# Substitutions in a nanobody against a bacterial SHSP domain

How does a binder cover greasy side chains when charged ones lie all around them? That is the problem posed by this bacterial small heat shock protein (SHSP) domain-containing protein, whose strands mix tyrosine, isoleucine and valine with aspartate, glutamate and lysine.

Target sequence: MEKTKLVPPVDVYETGDKYILVLDMPGADKEKIEVTAENEKLTVKGTAAVVSEEWTPLSSEFALGDYFREFTIGHKIDQEKIDAKYDNGVLTVELGKSELAKPRKIEVKLN

Starting nanobody: DVQLVESGGGLVQPGGSLRLSCAASESILSLGLIAWYRQGPGEQRELVAVIFSDDSIVYADSVKGRFTISRDNAKNMVYLLMSNLRPEDTAVYYCNRTRRGPWGQGTQVTVSS

Computed backbone of the complex, before any changes:
Amino acid sequence: MEKTKLVPPVDVYETGDKYILVLDMPGADKEKIEVTAENEKLTVKGTAAVVSEEWTPLSSEFALGDYFREFTIGHKIDQEKIDAKYDNGVLTVELGKSELAKPRKIEVKLN
Amino acid sequence: DVQLVESGGGLVQPGGSLRLSCAASESILSLGLIAWYRQGPGEQRELVAVIFSDDSIVYADSVKGRFTISRDNAKNMVYLLMSNLRPEDTAVYYCNRTRRGPWGQGTQVTVSS
Repeated sequence: MEKTKLVPPVDVYETGDKYILVLDMPGADKEKIEVTAENEKLTVKGTAAVVSEEWTPLSSEFALGDYFREFTIGHKIDQEKIDAKYDNGVLTVELGKSELAKPRKIEVKLN
Repeated sequence: DVQLVESGGGLVQPGGSLRLSCAASESILSLGLIAWYRQGPGEQRELVAVIFSDDSIVYADSVKGRFTISRDNAKNMVYLLMSNLRPEDTAVYYCNRTRRGPWGQGTQVTVSS
């Protein structure tokens, strides 16, 4: 990765029906925020407004670049119940729980 | 830009109650969440409680059962009702959406002794 990789801080909350991830992504371009769920992984990407590798700030409080964070999500998450909202520097990702009481089907290998 | 203003702090005796207010400059439903944090003398800022736009609530273990967070969407207000206060609850209380600034001035809660 040629740009500075920023790992957004996250708070993780659990309620009765969902998990909620709250990521601090100041300065991200809302049009370039990407949240994907695939292969039991939740990936969060974003682009910050200023790429620090093009600057050498003398006293910057904040290094800017691409945001990236990855989470492992298990079978308790229904990947069809994932919603995300970005507002004013904060990304909130809601991860719906699967139905907890359902028995699991048994896979039958053929061949 | 979102502005959050804390108020309602004061001096209270141990076992007492106090209600803090957080006034938001825009709809709290659009913000997703509002959280209360506190910072005691010489301590790091810590989460106290959070309320999400769907009314989901999470409390820190240290305040669970004693504090109640609530909101009034029409007034763009979030409240923290603190009951059975203890000296260790003495802190400046802040509302914010994450633990990153900017922070407001906060509101001082002092539990006497």

All structures and outcomes here are a model's predictions, plausible but never measured. Residues are numbered sequentially along each chain, without an antibody numbering scheme. Every substitution is made in the binder's running best, initially the starting nanobody.

## Trial 1: valine 58 to proline, arginine 99 to leucine

Binder Val58 rests against target Tyr13, and binder Arg99 forms a salt bridge with target Asp11. Of the two designs, the running best is predicted to bind far better. The variant has no reliable pose. Leucine cannot pair with a carboxylate, and proline may distort the backbone.

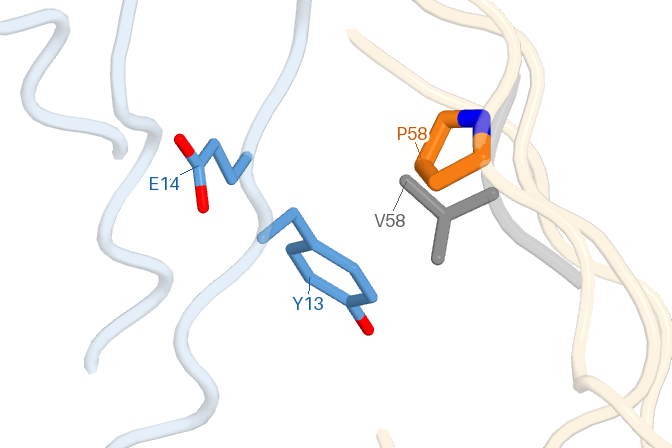
Valine 58 to proline near target Tyr13 and Glu14, with the old side chain gray, the new one orange and target residues blue. Throughout, dashed lines are the polar contacts of just the one model drawn; some don't hold up in repeat predictions, and the text doesn't count them.

## Trial 2: glycine 32 to lysine, valine 58 to alanine

Binder Gly32 grazes target Lys85, while binder Val58 meets target Tyr13. These substitutions are likely very detrimental to binding. No dependable placement emerges. The new lysine may repel the target's, and alanine offers the ring less surface.

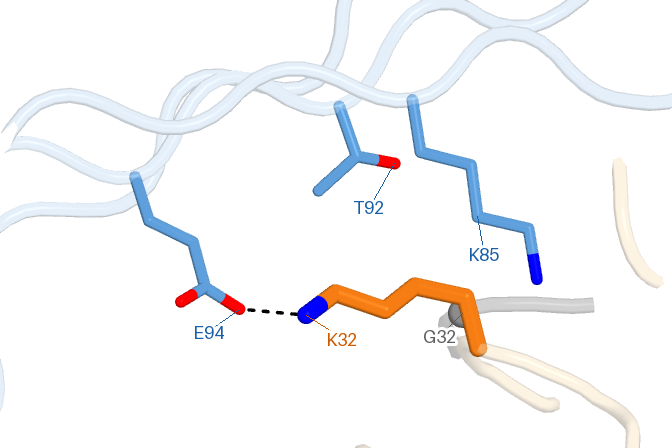
Glycine 32 to lysine, with target Lys85, Thr92 and Glu94.

## Trial 3: glutamate 26 to aspartate, arginine 97 to tyrosine

Binder Glu26 sits near the like-charged target Asp87. Binder Arg97 makes a salt bridge and a backbone hydrogen bond with that aspartate and touches target Val90. Predicted affinity goes down. The pose is uncertain, but the variant keeps an acid while losing a counter-charge, a plausible cost.

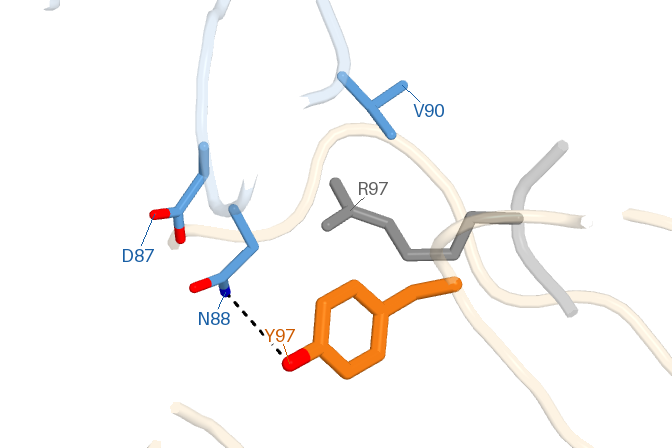
Arginine 97 to tyrosine, with target Asp87, Asn88 and Val90.

## Trial 4: aspartate 54 to valine, arginine 97 to histidine

Binder Asp54 pairs with target Lys18, close to target Glu94, and binder Arg97 pairs with target Asp87. The computed verdict is unfavorable. In a shifted pose, Val54 leans on target Lys18, while His97 hydrogen-bonds to target Asp87 and touches target Asn88. Neutral contacts apparently fail to replace the salt bridges.

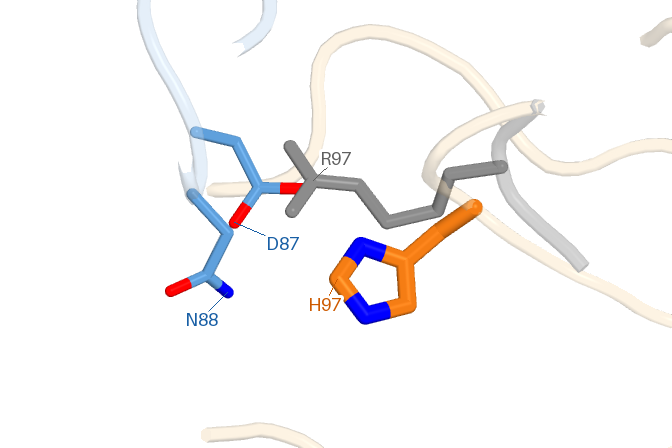
Arginine 97 to histidine near target Asp87 and Asn88, with the old binder laid onto the new pose.

## Trial 5: arginine 97 to asparagine, arginine 99 to lysine

These binder arginines pair with target Asp87 and Asp11, respectively. Modelled binding goes down. Lys99 preserves its salt bridge, but Asn97 turns to target Asn88, and binder Thr98 releases target Asp24. The lost charge at 97 is the likelier cause, though it is not tested alone.

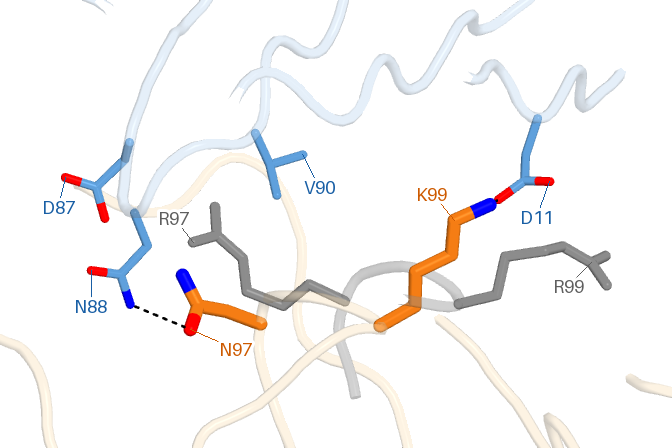
Arginine 97 to asparagine and arginine 99 to lysine, with target Asp11, Asp87, Asn88 and Val90.

## Trial 6: serine 53 to asparagine, threonine 98 to aspartate

Binder Ser53 has no steady partner. Binder Thr98 hydrogen-bonds to target Asp24 and touches target Val90. Predicted engagement wanes sharply. The model cannot place the variant with confidence, perhaps because Asp98 would confront another carboxylate.

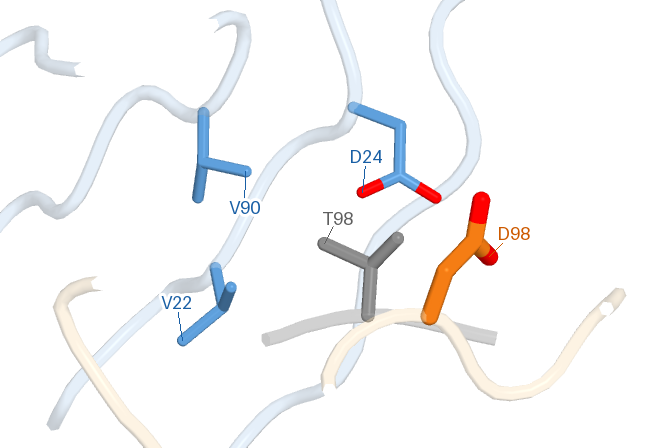
Threonine 98 to aspartate, with target Val22, Asp24 and Val90.

## Trial 7: serine 30 to aspartate, phenylalanine 52 to leucine

Binder Ser30 brushes target Lys85 and Asp87, while binder Phe52 lies against target Tyr13 and Ile20. The running best is expected to be the better binder. Asp30 stays peripheral, and Leu52 keeps target Ile20 but trades Tyr13 for Glu94, probably a poor partner for a hydrocarbon.

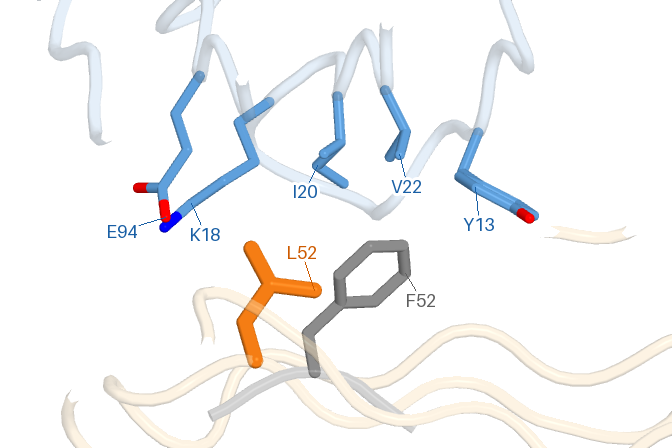
Phenylalanine 52 to leucine, with target Tyr13, Ile20 and Glu94.

## Trial 8: serine 30 to proline, phenylalanine 52 to leucine

Binder Ser30 again starts at the edge, and binder Phe52 on target Tyr13 and Ile20. This pair is likely detrimental to binding. Pro30 makes little contact, and despite new hydrogen bonds elsewhere, binder Leu52 and Val58 both miss target Tyr13. Similar results with different residues at 30 point to the missing aromatic ring.

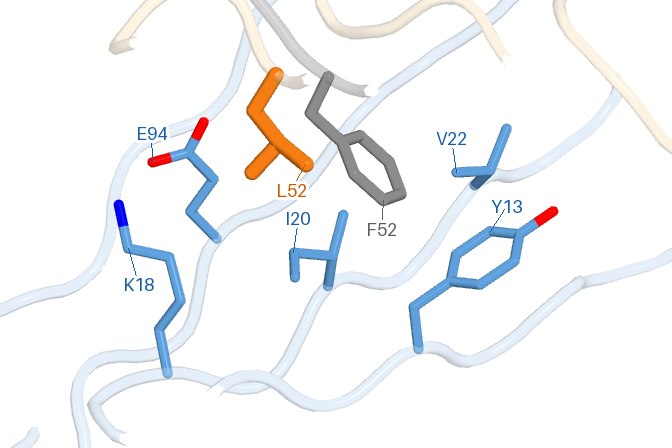
Phenylalanine 52 to leucine, with target Tyr13, Ile20 and Val22.

## Trial 9: phenylalanine 52 to arginine, serine 53 to aspartate

Binder Phe52 covers target Tyr13 and Ile20, whereas binder Ser53 holds nothing steadily. Predicted affinity falls steeply. No trustworthy pose results, possibly because charge is costly to bury against this nonpolar patch.

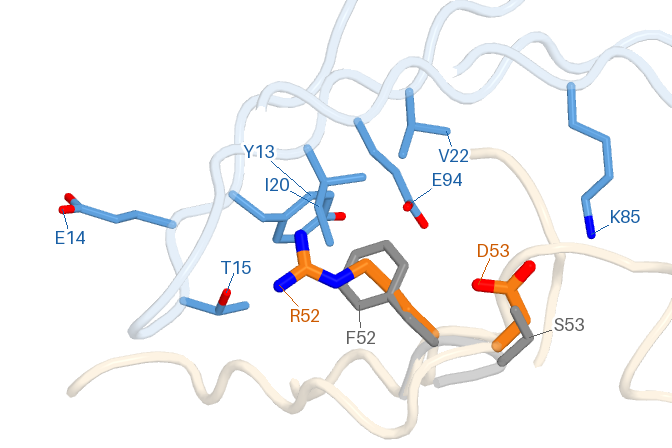
Phenylalanine 52 to arginine and serine 53 to aspartate, laid onto the earlier design's pose near target Tyr13, Ile20 and Lys85.

## Trial 10: phenylalanine 52 to leucine, arginine 100 to threonine

Binder Phe52 contacts target Tyr13 and Ile20. Binder Arg100 pairs with target Asp24 and touches target Pro26. The modelled verdict is strongly unfavorable, and the pose is unresolved. The drop exceeds those of the earlier Leu52 variants, suggesting that short threonine adds a cost.

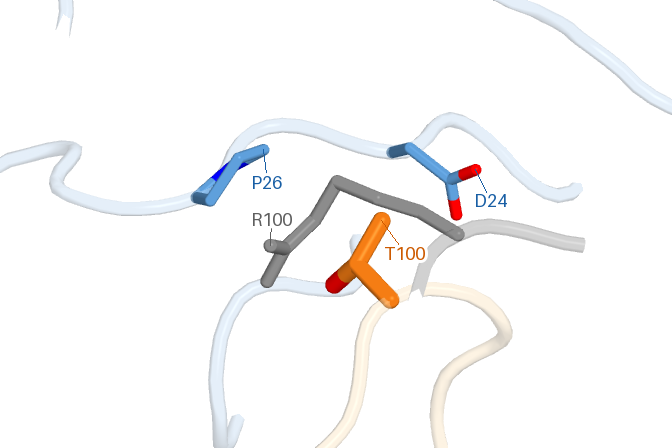
Arginine 100 to threonine, with target Asp24 and Pro26.

## Trial 11: serine 56 to glutamine, arginine 97 to tyrosine

Binder Ser56 skims target Thr15 and Lys18, while binder Arg97 holds target Asp87. Computed binding goes down. There is no firm pose to inspect, but every replacement of Arg97 so far accompanies a decline, implicating its charge and reach.

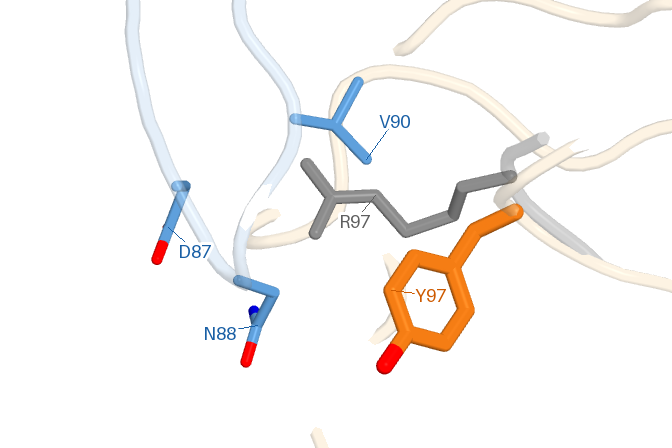
Arginine 97 to tyrosine, with target Asp87, Asn88 and Val90.

## Trial 12: valine 50 to leucine, arginine 100 to threonine

Binder Val50 touches target Tyr13, and binder Arg100 meets target Asp24 and Pro26. Predicted engagement weakens greatly, with no convincing placement. A second large loss with Thr100 suggests that it reaches too little of the target, although Leu50 could also crowd the tyrosine.

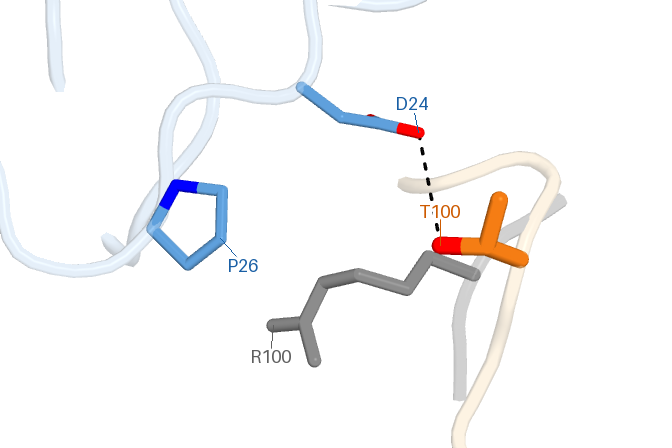
Arginine 100 to threonine, with target Asp24 and Pro26.

## Trial 13: glycine 32 to serine, serine 56 to aspartate

Binder Gly32 lightly touches target Lys85, as binder Ser56 does target Thr15 and Lys18. The variant is predicted to be the better binder and becomes the running best.

Ser32 hydrogen-bonds to target Asp87 and Thr92. Asp56 touches target Thr15 and forms a salt bridge with target Lys18. Together these gains seem to outweigh its proximity to target Asp17 and the loss of binder Thr98's hydrogen bond to target Asp24.

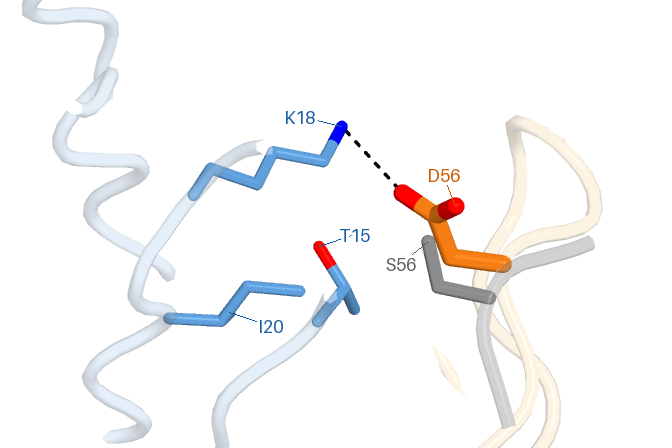
Serine 56 to aspartate, with target Thr15, Lys18 and Ile20.

## Trial 14: leucine 29 to alanine, arginine 100 to tryptophan

In the running best, binder Leu29 has no steady contact, while binder Arg100 touches target Pro9 and pairs with target Asp11 and Asp24. These substitutions are likely beneficial for binding, and both carry forward.

Ala29 only grazes target Lys85, but Trp100 spreads across target Pro9, Val10, Asp11 and Asp24. Its broad ring may repay the lost salt bridges, which small threonine could not do. The two substitutions are not tested separately.

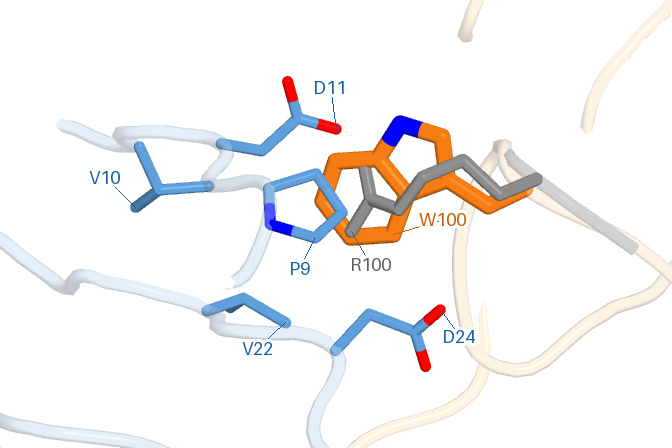
Arginine 100 to tryptophan, with target Pro9, Val10, Asp11 and Asp24.

## Trial 15: isoleucine 34 to valine, glycine 101 to serine

Neither binder residue touches the target steadily. Predicted affinity goes up, making this the running best. Val34 still has no steady partner, Ser101 brushes target Asp24, and binder Phe52 gains contact with target Thr92. These small changes do not clearly explain the gain.

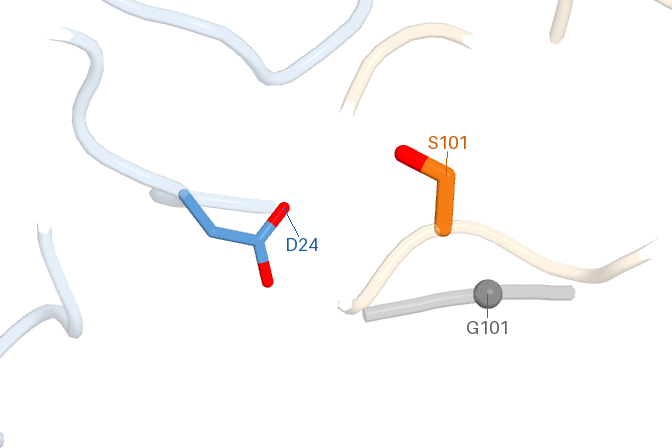
Glycine 101 to serine, with target Asp24.

## Trial 16: serine 32 to alanine, tryptophan 100 to histidine

Binder Ser32 touches target Lys85 and hydrogen-bonds to target Asp87 and Thr92. Binder Trp100 covers target Pro9, Val10, Asp11 and Asp24. The computed verdict is strongly unfavorable, so the running best stands.

Ala32 keeps only a backbone hydrogen bond to target Asp87, and His100 reaches only target Pro9 and Asp24. Binder Arg97 also loses its salt bridge. The missing hydroxyl and the smaller ring may both contribute.

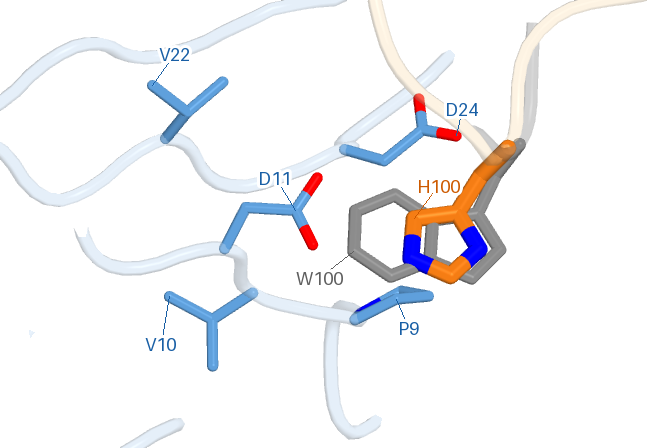
Tryptophan 100 to histidine, with target Pro9, Val10, Asp11 and Asp24.

## The resulting design

The overall best comes from trial 15 and carries Ala29, Ser32, Val34, Asp56, Trp100 and Ser101. Its modelled interface is confident, and it is predicted to bind far better than the start.

Final nanobody: DVQLVESGGGLVQPGGSLRLSCAASESIASLSLVAWYRQGPGEQRELVAVIFSDDDIVYADSVKGRFTISRDNAKNMVYLLMSNLRPEDTAVYYCNRTRWSPWGQGTQVTVSS

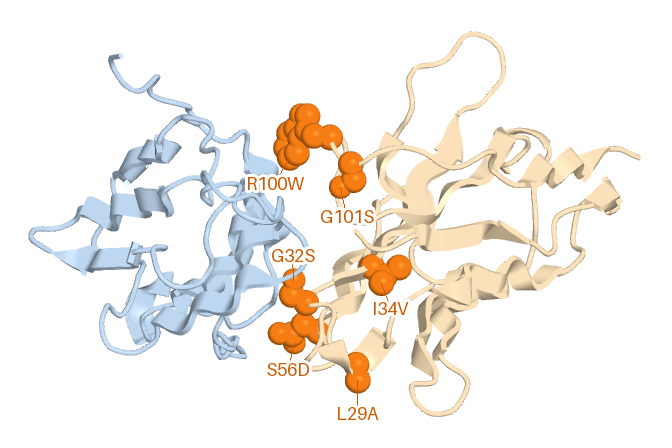
The whole final complex, with the target pale blue, the binder pale orange and side chains that differ from the start as orange spheres.

## What this target wants from a binder

The predictions favor nonpolar cover for target Tyr13 and Ile20, centered on an aromatic ring at binder position 52, with binder Leu47, Val50 and Val58 also meeting the tyrosine. They favor another broad ring at binder position 100, over target Pro9 through Asp11 and Asp24.

Around these patches, they favor matched polar groups: binder Arg97 for target Asp87, a positive side chain at 99 for target Asp11, acids at 54 and 56 for target Lys18, and a small hydroxyl at 32 for target Asp87 and Thr92.

They argue against losing the arginine at 97, putting leucine or arginine at 52, shrinking residue 100, or adding like charges such as lysine at 32 and aspartate at 98. Because substitutions come in pairs throughout, each single-position preference remains an inference.